The target is an S-adenosylmethionine-dependent methyltransferase from Staphylococcus.

Target sequence: MEESVFQHIAHRYDNDPQIHLTGKIAGEMEARMSIPHRLLDYGCGTGLVGLRFADEADHIIFADAENEMLKIVQQKIKDLDLKHAETLHLNVVEDTLPTIQVDTIIMSLVMLHVPDTQTLLKQLFKLLEPGGQILIADFNHNENVSHPLIHSGFTQEEVKAQLEEAGFTDPAIHTFYQGEKIFMNQDASLFLAKANKS

Starting nanobody, numbered sequentially along the chain: EVQLVESGGGVVQPGGSLRLSCAASGFIFSFFILYWYRQAAGIERELIAAINTSGRTYYVDSVKGRFTISRDNSENTMYLQMNSLRAEDTGLYYCATVDSALVIFMEPYWGQGTLVTVSS

This is the structural model for those sequences.
């Protein structure tokens, strides 16, 4: 029973449309990322984006607030025989922050689920080493999307302002992808934001 | 297979109370966002309340302060406590759900509905 539910969730996450979208995100992050050493994939889901960097980074932490996602990632780590990867149950807004320090944080399609994105970014800033980088992919603001518990995307100006308020420097934000029916059945576009910690 | 079964509907006088239940199976309940929708005769379903995986809630203005959504993850059941009921609350009440990690990609699963009639 429990394995059948896990297989069902994994199939829904790792289907062709989602693999395509996360592939576009991972490709753009790879193109913009400075060489990572210790990488945190925050809100990792089933690991589709973070696993793209498994051969490049010296160490990867796959963090998510849902233990069931981490069980899927743990199995992928085992199947791929990754010696330098670990999972971490973490919600930086609600939990006591761990004592980890990383030089690279990636966050893919996470901000739209978090009501207090300013606190989210402030907490992630604390986990980043001086000289480190954060890369964020999420939806541009979309007036045709409305959900009571999900942000309708973000303007690039508000993302830049929140990054600066959290302490990040040199935020650079651009649109990198436009797709049909990718945001609650609406046509939408994705931004990539990159910023540093001095 | 995802299944949602509503219960607790009935006939009640204005100012009365009802408690609706939505029993769920076929998925990891704690992982899903849960919704109550209402459909009055001749109009489209409207979202009236939602609760996410952490217990954060949403209500439309017309029910705020009168209705309370809740979830019991140990019993795989969502509730809607409806107080101070009005005639305009009459309708078919549906529970709905979606995987929190897939909400941006998927439409909800739906129950069959339970009828609430508010009349003297």
């Amino acid at each position: 029973m429990e394995e059948s539910v896990f297989q069902h969730i994994a199939h829904r996450y790792d289907n062709d449309p989602q693999i395509h979208l996360t592939g576009k995100i991972a490709g753009e992050m790879e193109a913009r990322m400075s060489i990572p050493h210790r990488l945190l994939d925050y809100g990792c889901g089933t690991g589709l984006v973070g696993l793209r960097f498994a051969d490049e980074a010296d160490h990867i932490i796959f963090a998510d607030a849902e233990n069931e996602m981490l069980k899927i990632v743990q199995q992928k780590i085992k199947d791929l025989d990754l010696k330098h990867a670990e999972t971490l149950h973490l919600n930086v807004v609600e939990d006591t922050l761990p004592t980890i320090q990383v030089d690279t944080i990636i966050m893919s399609l996470v901000m739209l689920h978090v009501p207090d994105t300013q606190t989210l970014l402030k907490q992630l800033f604390k986990l980043l080493e001086p000289g480190g980088q954060i890369l964020i992919a999420d939806f541009n603001h979309n007036e045709n999307v409305s959900h009571p518990l999900i942000h309708s995307g973000f303007t690039q100006e508000e993302v830049k302002a929140q990054l600066e308020e959290a302490g990040f420097t040199d935020p650079a934000i651009h649109t990198f992808y436009q797709g049909e029916k990718i945001f609650m059945n609406q046509d939408a576009s994705l931004f990539l934001a990159k910023a540093n910690k001095s | 297979e995802v299944q949602l079964v509503e219960s607790g509907g009935g006939v009640v006088q204005p100012g009365g109370s009802l408690r609706l239940s939505c029993a769920a199976s076929g998925f990891i309940f704690s992982f899903f966002i849960l919704y109550w929708y209402r459909q009055a005769a001749g109009i489209e379903r409207e979202l009236i309340a939602a609760i996410n995986t952490s217990g954060r809630t949403y209500y439309v203005d017309s029910v705020k302060g009168r209705f309370t959504i809740s979830r019991d993850n140990s019993e795989n059941t969502m509730y809607l406590q409806m107080n101070s009921l009005r005639a305009e609350d009459t309708g078919l009440y549906y529970c709905a759900t979606v995987d929190s990690a897939l909400v941006i990609f998927m439409e909800p699963y739906w129950g069959q509905g339970t009828l609430v009639t508010v009349s003297s």

All structures and outcomes described here are computed predictions, and none comes from an experiment.

## Phe105 to Gly

The first variant swaps Phe105 to Gly in the binder's CDR3, where the phenyl ring rests against target Gln18 and Leu21. Computed binding goes down, and the starting design remains the parent sequence, the best so far and the basis for the next swap. The variant has no reliably predicted pose, so its contacts cannot be read. Glycine removes the ring and loosens the backbone, and either change could weaken the loop's hold.

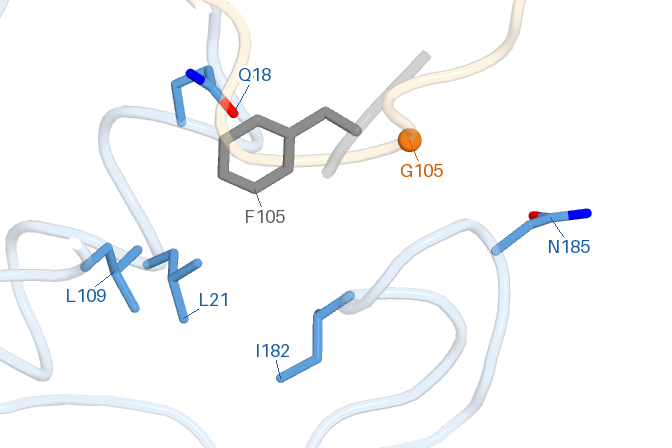
Phe105 to Gly, with the old side chain in gray, the new residue in orange, and target Gln18, Leu21, Leu109, Ile182 and Asn185 in blue. Here and below, any dashes link polar atoms that lie close in one sampled model; the discussion ignores those that don't recur across predictions.

## Leu102 to Glu

Leu102, also in CDR3, lies against target Arg12. With Leu102 to Glu, computed binding falls, and the swap is set aside. No trustworthy pose emerges. Although a glutamate beside an arginine might form a salt bridge, the result suggests that nonpolar packing is worth more here than a charge that must shed water to enter the interface.

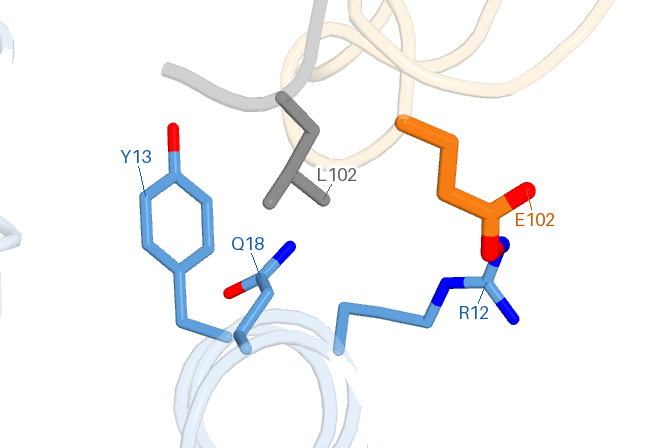
Leu102 to Glu, shown with target Arg12, Tyr13 and Gln18.

## Ile104 to Met

In CDR3, Ile104 nestles among target Leu112, Phe139 and Phe183, while its backbone hydrogen-bonds to the backbone of target Met184. Swapping Ile104 to Met lowers computed binding, so isoleucine stays. The variant cannot be placed on the target with confidence. Methionine is also hydrophobic, but it is longer and more flexible, which suggests that this patch prefers the compact, branched shape of isoleucine.

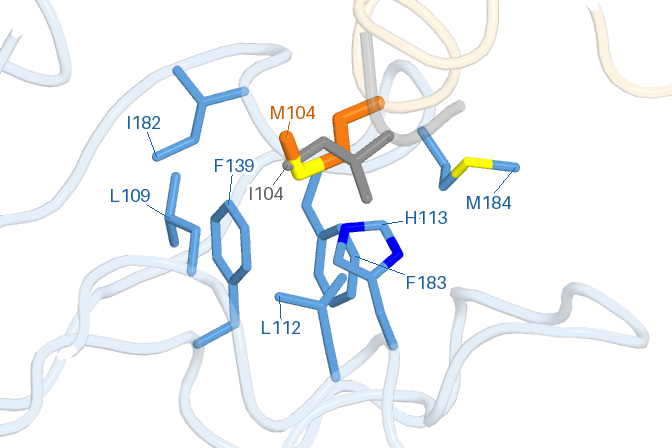
Ile104 to Met among target residues including Leu112, Phe139, Phe183 and Met184.

## Phe31 to Leu

This variant changes Phe31 to Leu in CDR1, where the ring only grazes target Tyr13. Computed binding goes up, and Leu31 enters the parent sequence. The leucine packs against target Tyr13, Glu66 and Glu68, and binder Asn52 gains a contact with target Leu149. The smaller side chain probably settles where a rigid ring fits poorly. Its acidic neighbors need not be an obstacle, since glutamate has methylene groups that can pack against a nonpolar partner.

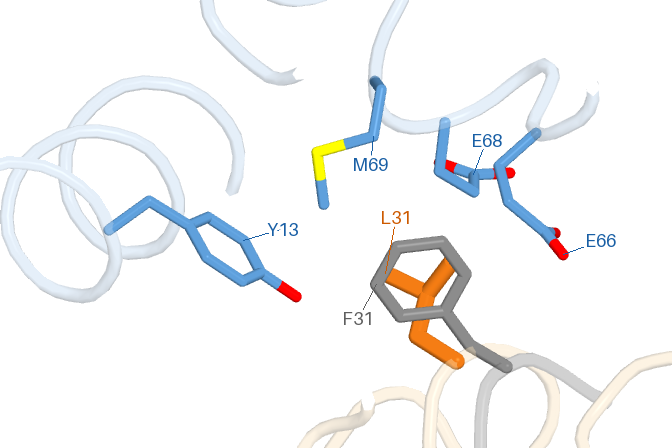
Phe31 to Leu beside target Tyr13, Glu66, Glu68 and Met69.

## Ile28 to Ala

Ile28 of CDR1 makes a hydrophobic contact with target Ile9. The swap of Ile28 to Ala brings computed binding down and is not kept. Alanine holds no consistent contact with the target. Binder Leu31 and Asp99 also lose their contacts with target Tyr13, including a hydrogen bond from Asp99, although Leu31 now meets target Arg12 and binder Val103 meets target His147. The longer isoleucine may help seat this side of the binder as well as supplying its own packing.

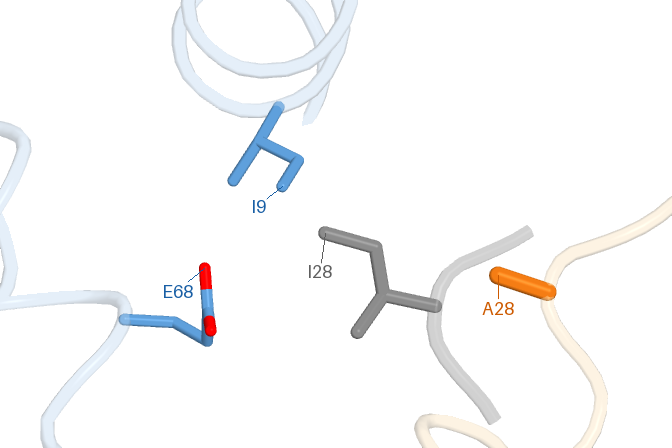
Ile28 to Ala, shown with target Ile9 and Glu68.

## Arg56 to Lys

In CDR2, Arg56 lies against target Pro115 and hydrogen-bonds to the backbone of target Leu149. Changing Arg56 to Lys sends computed binding sharply down, and the parent sequence keeps arginine. The predicted pose is too uncertain to interpret. Because both residues are positive, charge alone seems insufficient. The flat guanidinium group probably combines packing and hydrogen bonding in a geometry that lysine's amine cannot reproduce.

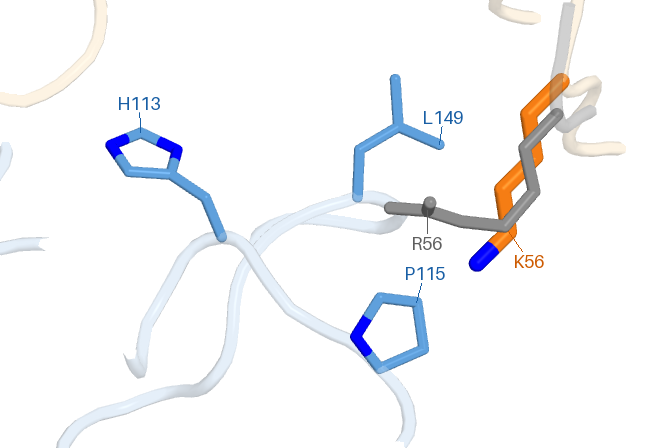
Arg56 to Lys near target His113, Pro115 and Leu149.

## Tyr58 to Lys

The ring of Tyr58 in CDR2 sits against target Pro148. When the swap is Tyr58 to Lys, computed binding drops steeply, leaving the parent sequence unchanged. There is no dependable pose to inspect. Aromatic faces pair well with proline rings, and a flexible, charged chain is probably a poor substitute for that surface.

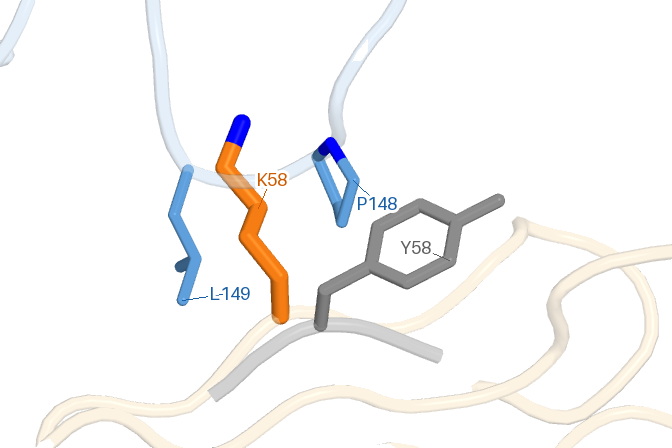
Tyr58 to Lys beside target Pro148 and Leu149.

## Phe32 to Tyr

Phe32 to Tyr adds a hydroxyl to a CDR1 ring that just brushes target Arg12. Computed binding stays about level, and the swap is not carried forward. Tyrosine makes the same glancing contact, while binder Asn52 loses touch with target Leu149. The hydroxyl appears to find no useful partner.

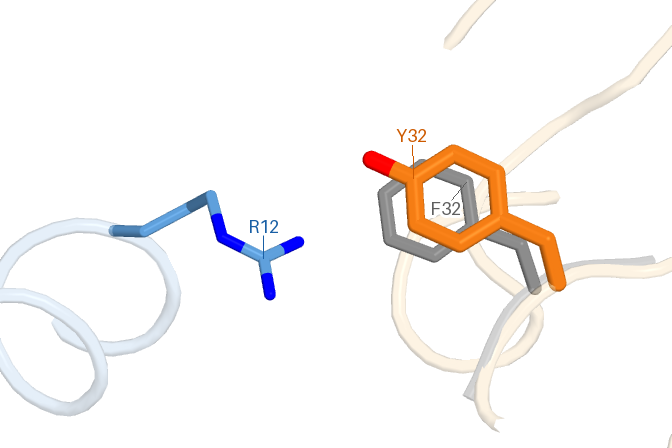
Phe32 to Tyr, shown with target Arg12.

## Ser30 to Asn

Ser30 of CDR1 has only marginal contact with target Glu66. Swapping Ser30 to Asn leaves computed binding essentially unchanged, so serine remains. Asparagine engages Glu66 no more closely, although binder Leu31 picks up target Met69. The position seems peripheral enough to accept either small polar residue.

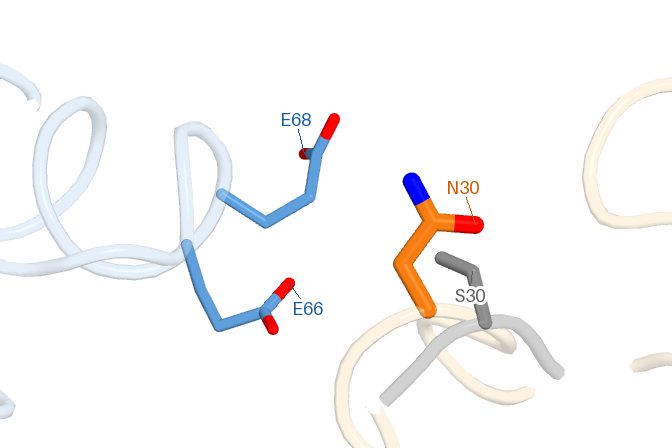
Ser30 to Asn near target Glu66 and Glu68.

## Val103 to Ser

This variant swaps Val103 to Ser in CDR3, where valine presses against target Ile150. Computed binding goes down by a wide margin, and valine is retained. The prediction gives no clear placement for the variant. A likely cause is that a small polar side chain gives up hydrophobic packing and puts a hydroxyl beside an isoleucine side chain, which cannot hydrogen-bond to it.

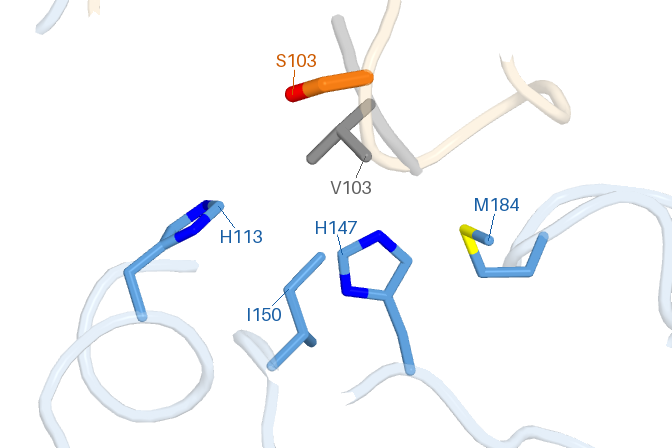
Val103 to Ser among target His113, His147, Ile150 and Met184.

## Thr53 to Ile

Thr53 in CDR2 forms a hydrogen bond with target Glu66. After the swap of Thr53 to Ile, computed binding declines, and the parent sequence stands. The hydrogen bond is gone, the isoleucine only skims target Tyr13, and the binder shifts on the target. Binder Leu31 and Ser100 gain hydrogen bonds to target Arg12, but Ile28 leaves target Ile9 and Leu31 leaves target Tyr13 and Glu68. Isoleucine keeps threonine's branching without its hydroxyl, suggesting that the polar link helps hold the binder in register.

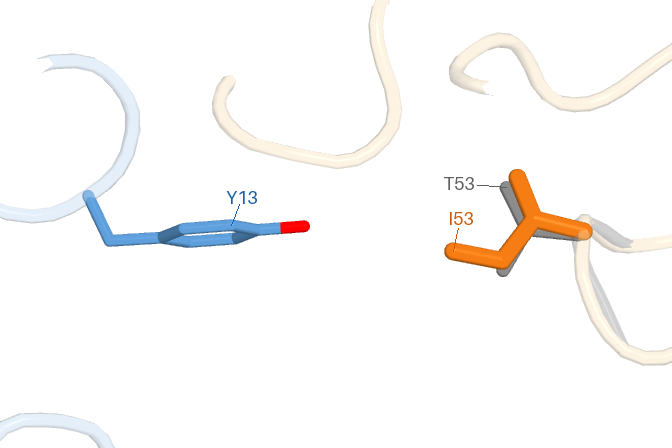
Thr53 to Ile near target Tyr13, with the old binder laid onto the new pose.

## Tyr58 to Gln

Tyr58 to Gln replaces the CDR2 ring that covers target Pro148 with a neutral amide. The result is a large fall in computed binding, and tyrosine stays. No pose is predicted with confidence. Since glutamine and lysine both fare badly, loss of the aromatic ring is a more plausible explanation than lysine's charge.

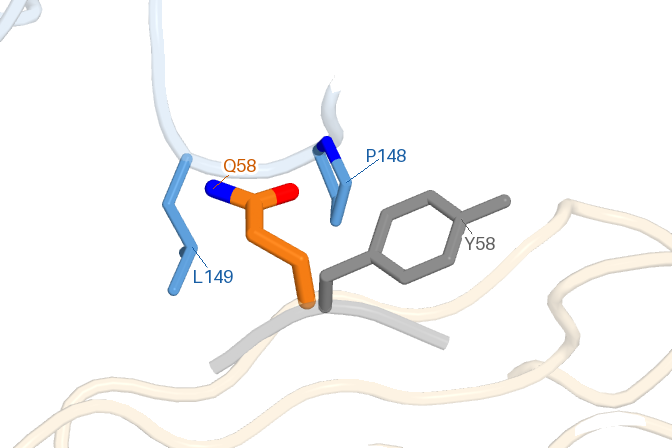
Tyr58 to Gln, shown with target Pro148 and Leu149.

## Ile104 to Pro

In the current parent sequence, Ile104 contacts target Phe139 and Phe183 and keeps its backbone hydrogen bond with target Met184. Computed binding goes far down with Ile104 to Pro, and the swap is dropped. The variant's placement is unresolved. Proline lacks a backbone NH and constrains the loop, so it may disrupt the backbone pairing. Together with the methionine result, this suggests that both side-chain shape and backbone geometry matter here.

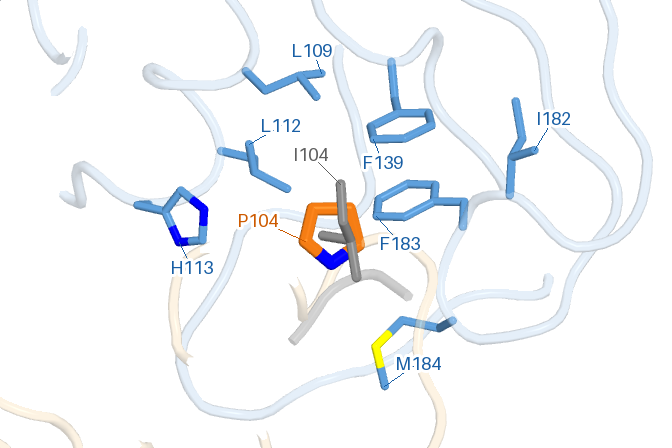
Ile104 to Pro among target residues including Leu112, Phe139, Phe183 and Met184.

## Ser54 to Gln

Ser54 in CDR2 makes no lasting contact with the target. Swapping Ser54 to Gln raises computed binding, and Gln54 joins Leu31 in the parent sequence. The glutamine hydrogen-bonds to target Glu66, which is also the partner of binder Thr53. Elsewhere, Leu31 gains target Met69 and Asn52 loses target Leu149. The longer side chain probably carries a hydrogen-bond donor across a gap that serine cannot span.

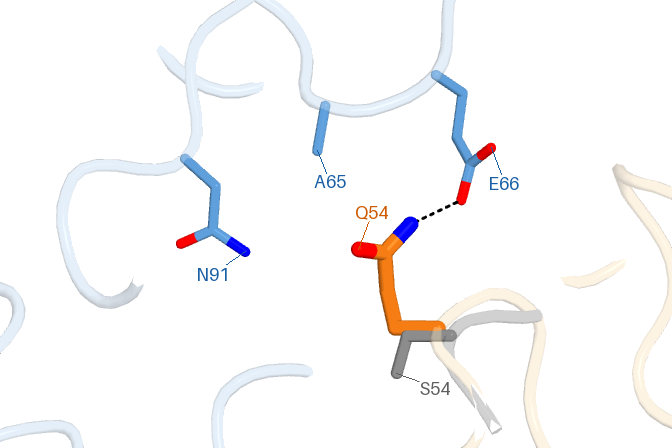
Ser54 to Gln near target Ala65, Glu66 and Asn91.

## Ile28 to Phe

Ile28 of CDR1 now touches both Ile9 and Glu68 of the target. With Ile28 to Phe, computed binding goes down, so isoleucine is kept. The ring still meets Ile9 but no longer packs against Glu68. As both the smaller alanine and the larger phenylalanine lose ground, the site appears to favor a medium-sized aliphatic side chain.

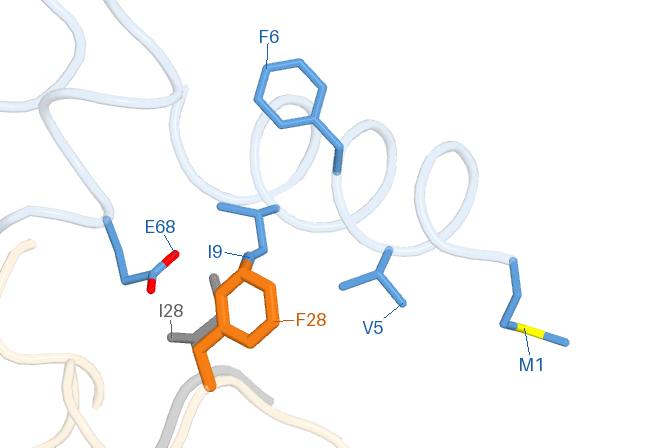
Ile28 to Phe, shown with target Met1, Val5, Phe6, Ile9 and Glu68.

## Thr53 to Arg

Thr53 to Arg puts a positive charge at the CDR2 position that hydrogen-bonds to target Glu66. Computed binding falls, and threonine remains. Arginine lies against Glu66 without making the hydrogen bond. Binder Ile33 gains target His147 and Ile150, and Asp99 gains target Arg12, but binder Leu31, Val103 and Ile104 lose target Glu68, Ile150 and Phe139, respectively. As with isoleucine, the likely cost is the loss of a short, well-placed donor, which opposite charge does not make up for.

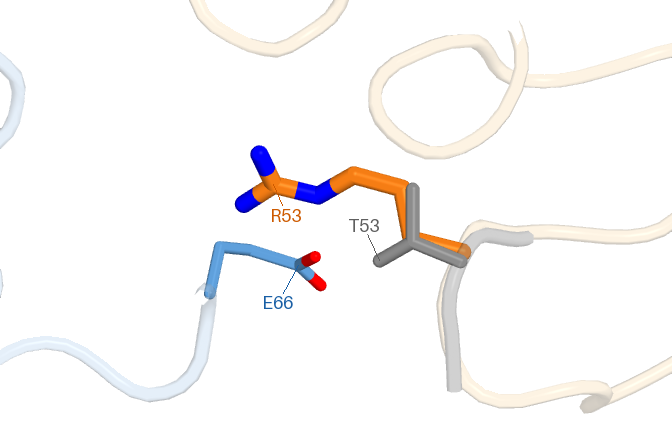
Thr53 to Arg beside target Glu66.

## Pro108 to Leu

This variant swaps Pro108 to Leu at a CDR3 position with no regular target contact. Computed binding rises, and Leu108 is carried forward. The leucine makes no stable contact either, but binder Met106 now packs against target His147 and Met184, while Phe105 loses target Leu21. Direct contact does not explain the gain. Removing proline's constraint may let the loop bring Met106 to the surface.

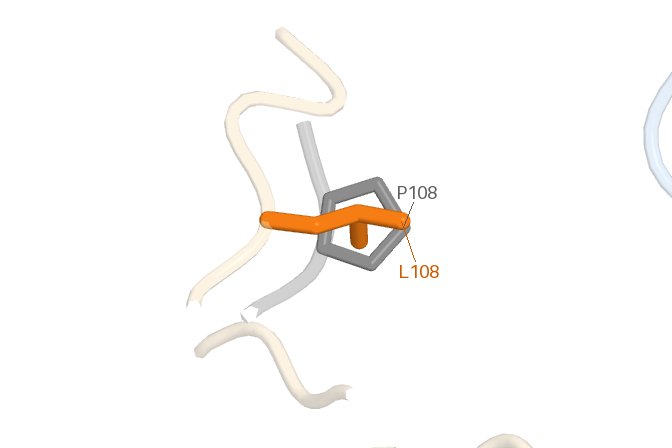
Pro108 to Leu, with no target residue close enough to be drawn.

## Asp99 to Ala

In the present parent sequence, Asp99 of CDR3 lightly brushes target Met69. The swap of Asp99 to Ala moves computed binding up and is kept. Alanine packs against target Tyr13. Binder Val2 now contacts target Arg12, and the backbones of binder Gly26 and Ile28 hydrogen-bond to target Arg12 and Tyr13, respectively. A methyl group is easier to bury than a carboxylate, which may allow CDR1 and the binder's N-terminus to settle closer.

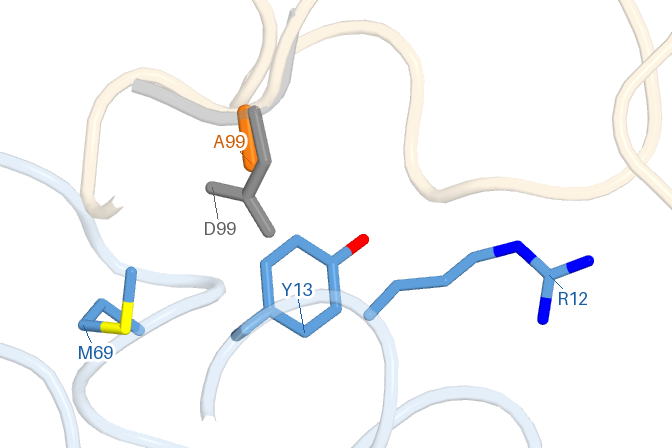
Asp99 to Ala, shown with target Arg12, Tyr13 and Met69.

## What the predictions favor

The best design of the series combines Phe31 to Leu, Ser54 to Gln, Asp99 to Ala and Pro108 to Leu. Its computed binding is far above that of the start, and its interface is predicted with confidence.

Final sequence: EVQLVESGGGVVQPGGSLRLSCAASGFIFSLFILYWYRQAAGIERELIAAINTQGRTYYVDSVKGRFTISRDNSENTMYLQMNSLRAEDTGLYYCATVASALVIFMELYWGQGTLVTVSS

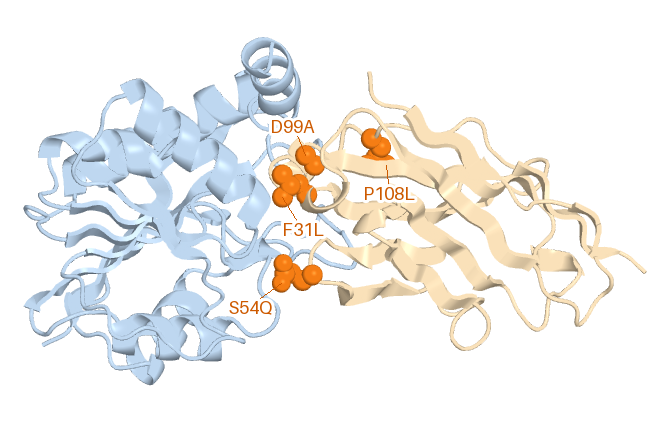
The whole final complex, with the target in pale blue, the binder in pale orange and the side chains that differ from the start as orange spheres.

The predictions favor a hydrophobic CDR3 with closely fitted side chains. Leu102 lies against target Tyr13, Asn15 and Gln18, Val103 against His147 and Ile150, and Phe105 against Pro17, Gln18 and Ile182. Ile104 fits among target Leu112, Phe139 and Phe183 and pairs its backbone with Met184. Nearby, alanine is preferred to aspartate at binder position 99, and leucine to proline at 108.

In CDR2, the target is best served by arginine at 56 for its Pro115 and Leu149, an aromatic ring at 58 for its Pro148, and neutral donors of suitable reach, Thr53 and Gln54, for its Glu66. In CDR1, aliphatic Ile28 and Leu31 suit the surface around target Ile9, Tyr13 and Glu68 better than phenylalanine does, while positions 30 and 32 tolerate the conservative swaps tried.

The predictions argue against putting charge at binder position 102, removing the ring at 105, shrinking or enlarging Ile28, giving up the hydroxyl at 53, or treating methionine as equivalent to Ile104. The swaps most worth avoiding are lysine at 56, lysine or glutamine at 58, serine at 103 and proline at 104, which bring the largest losses in computed binding.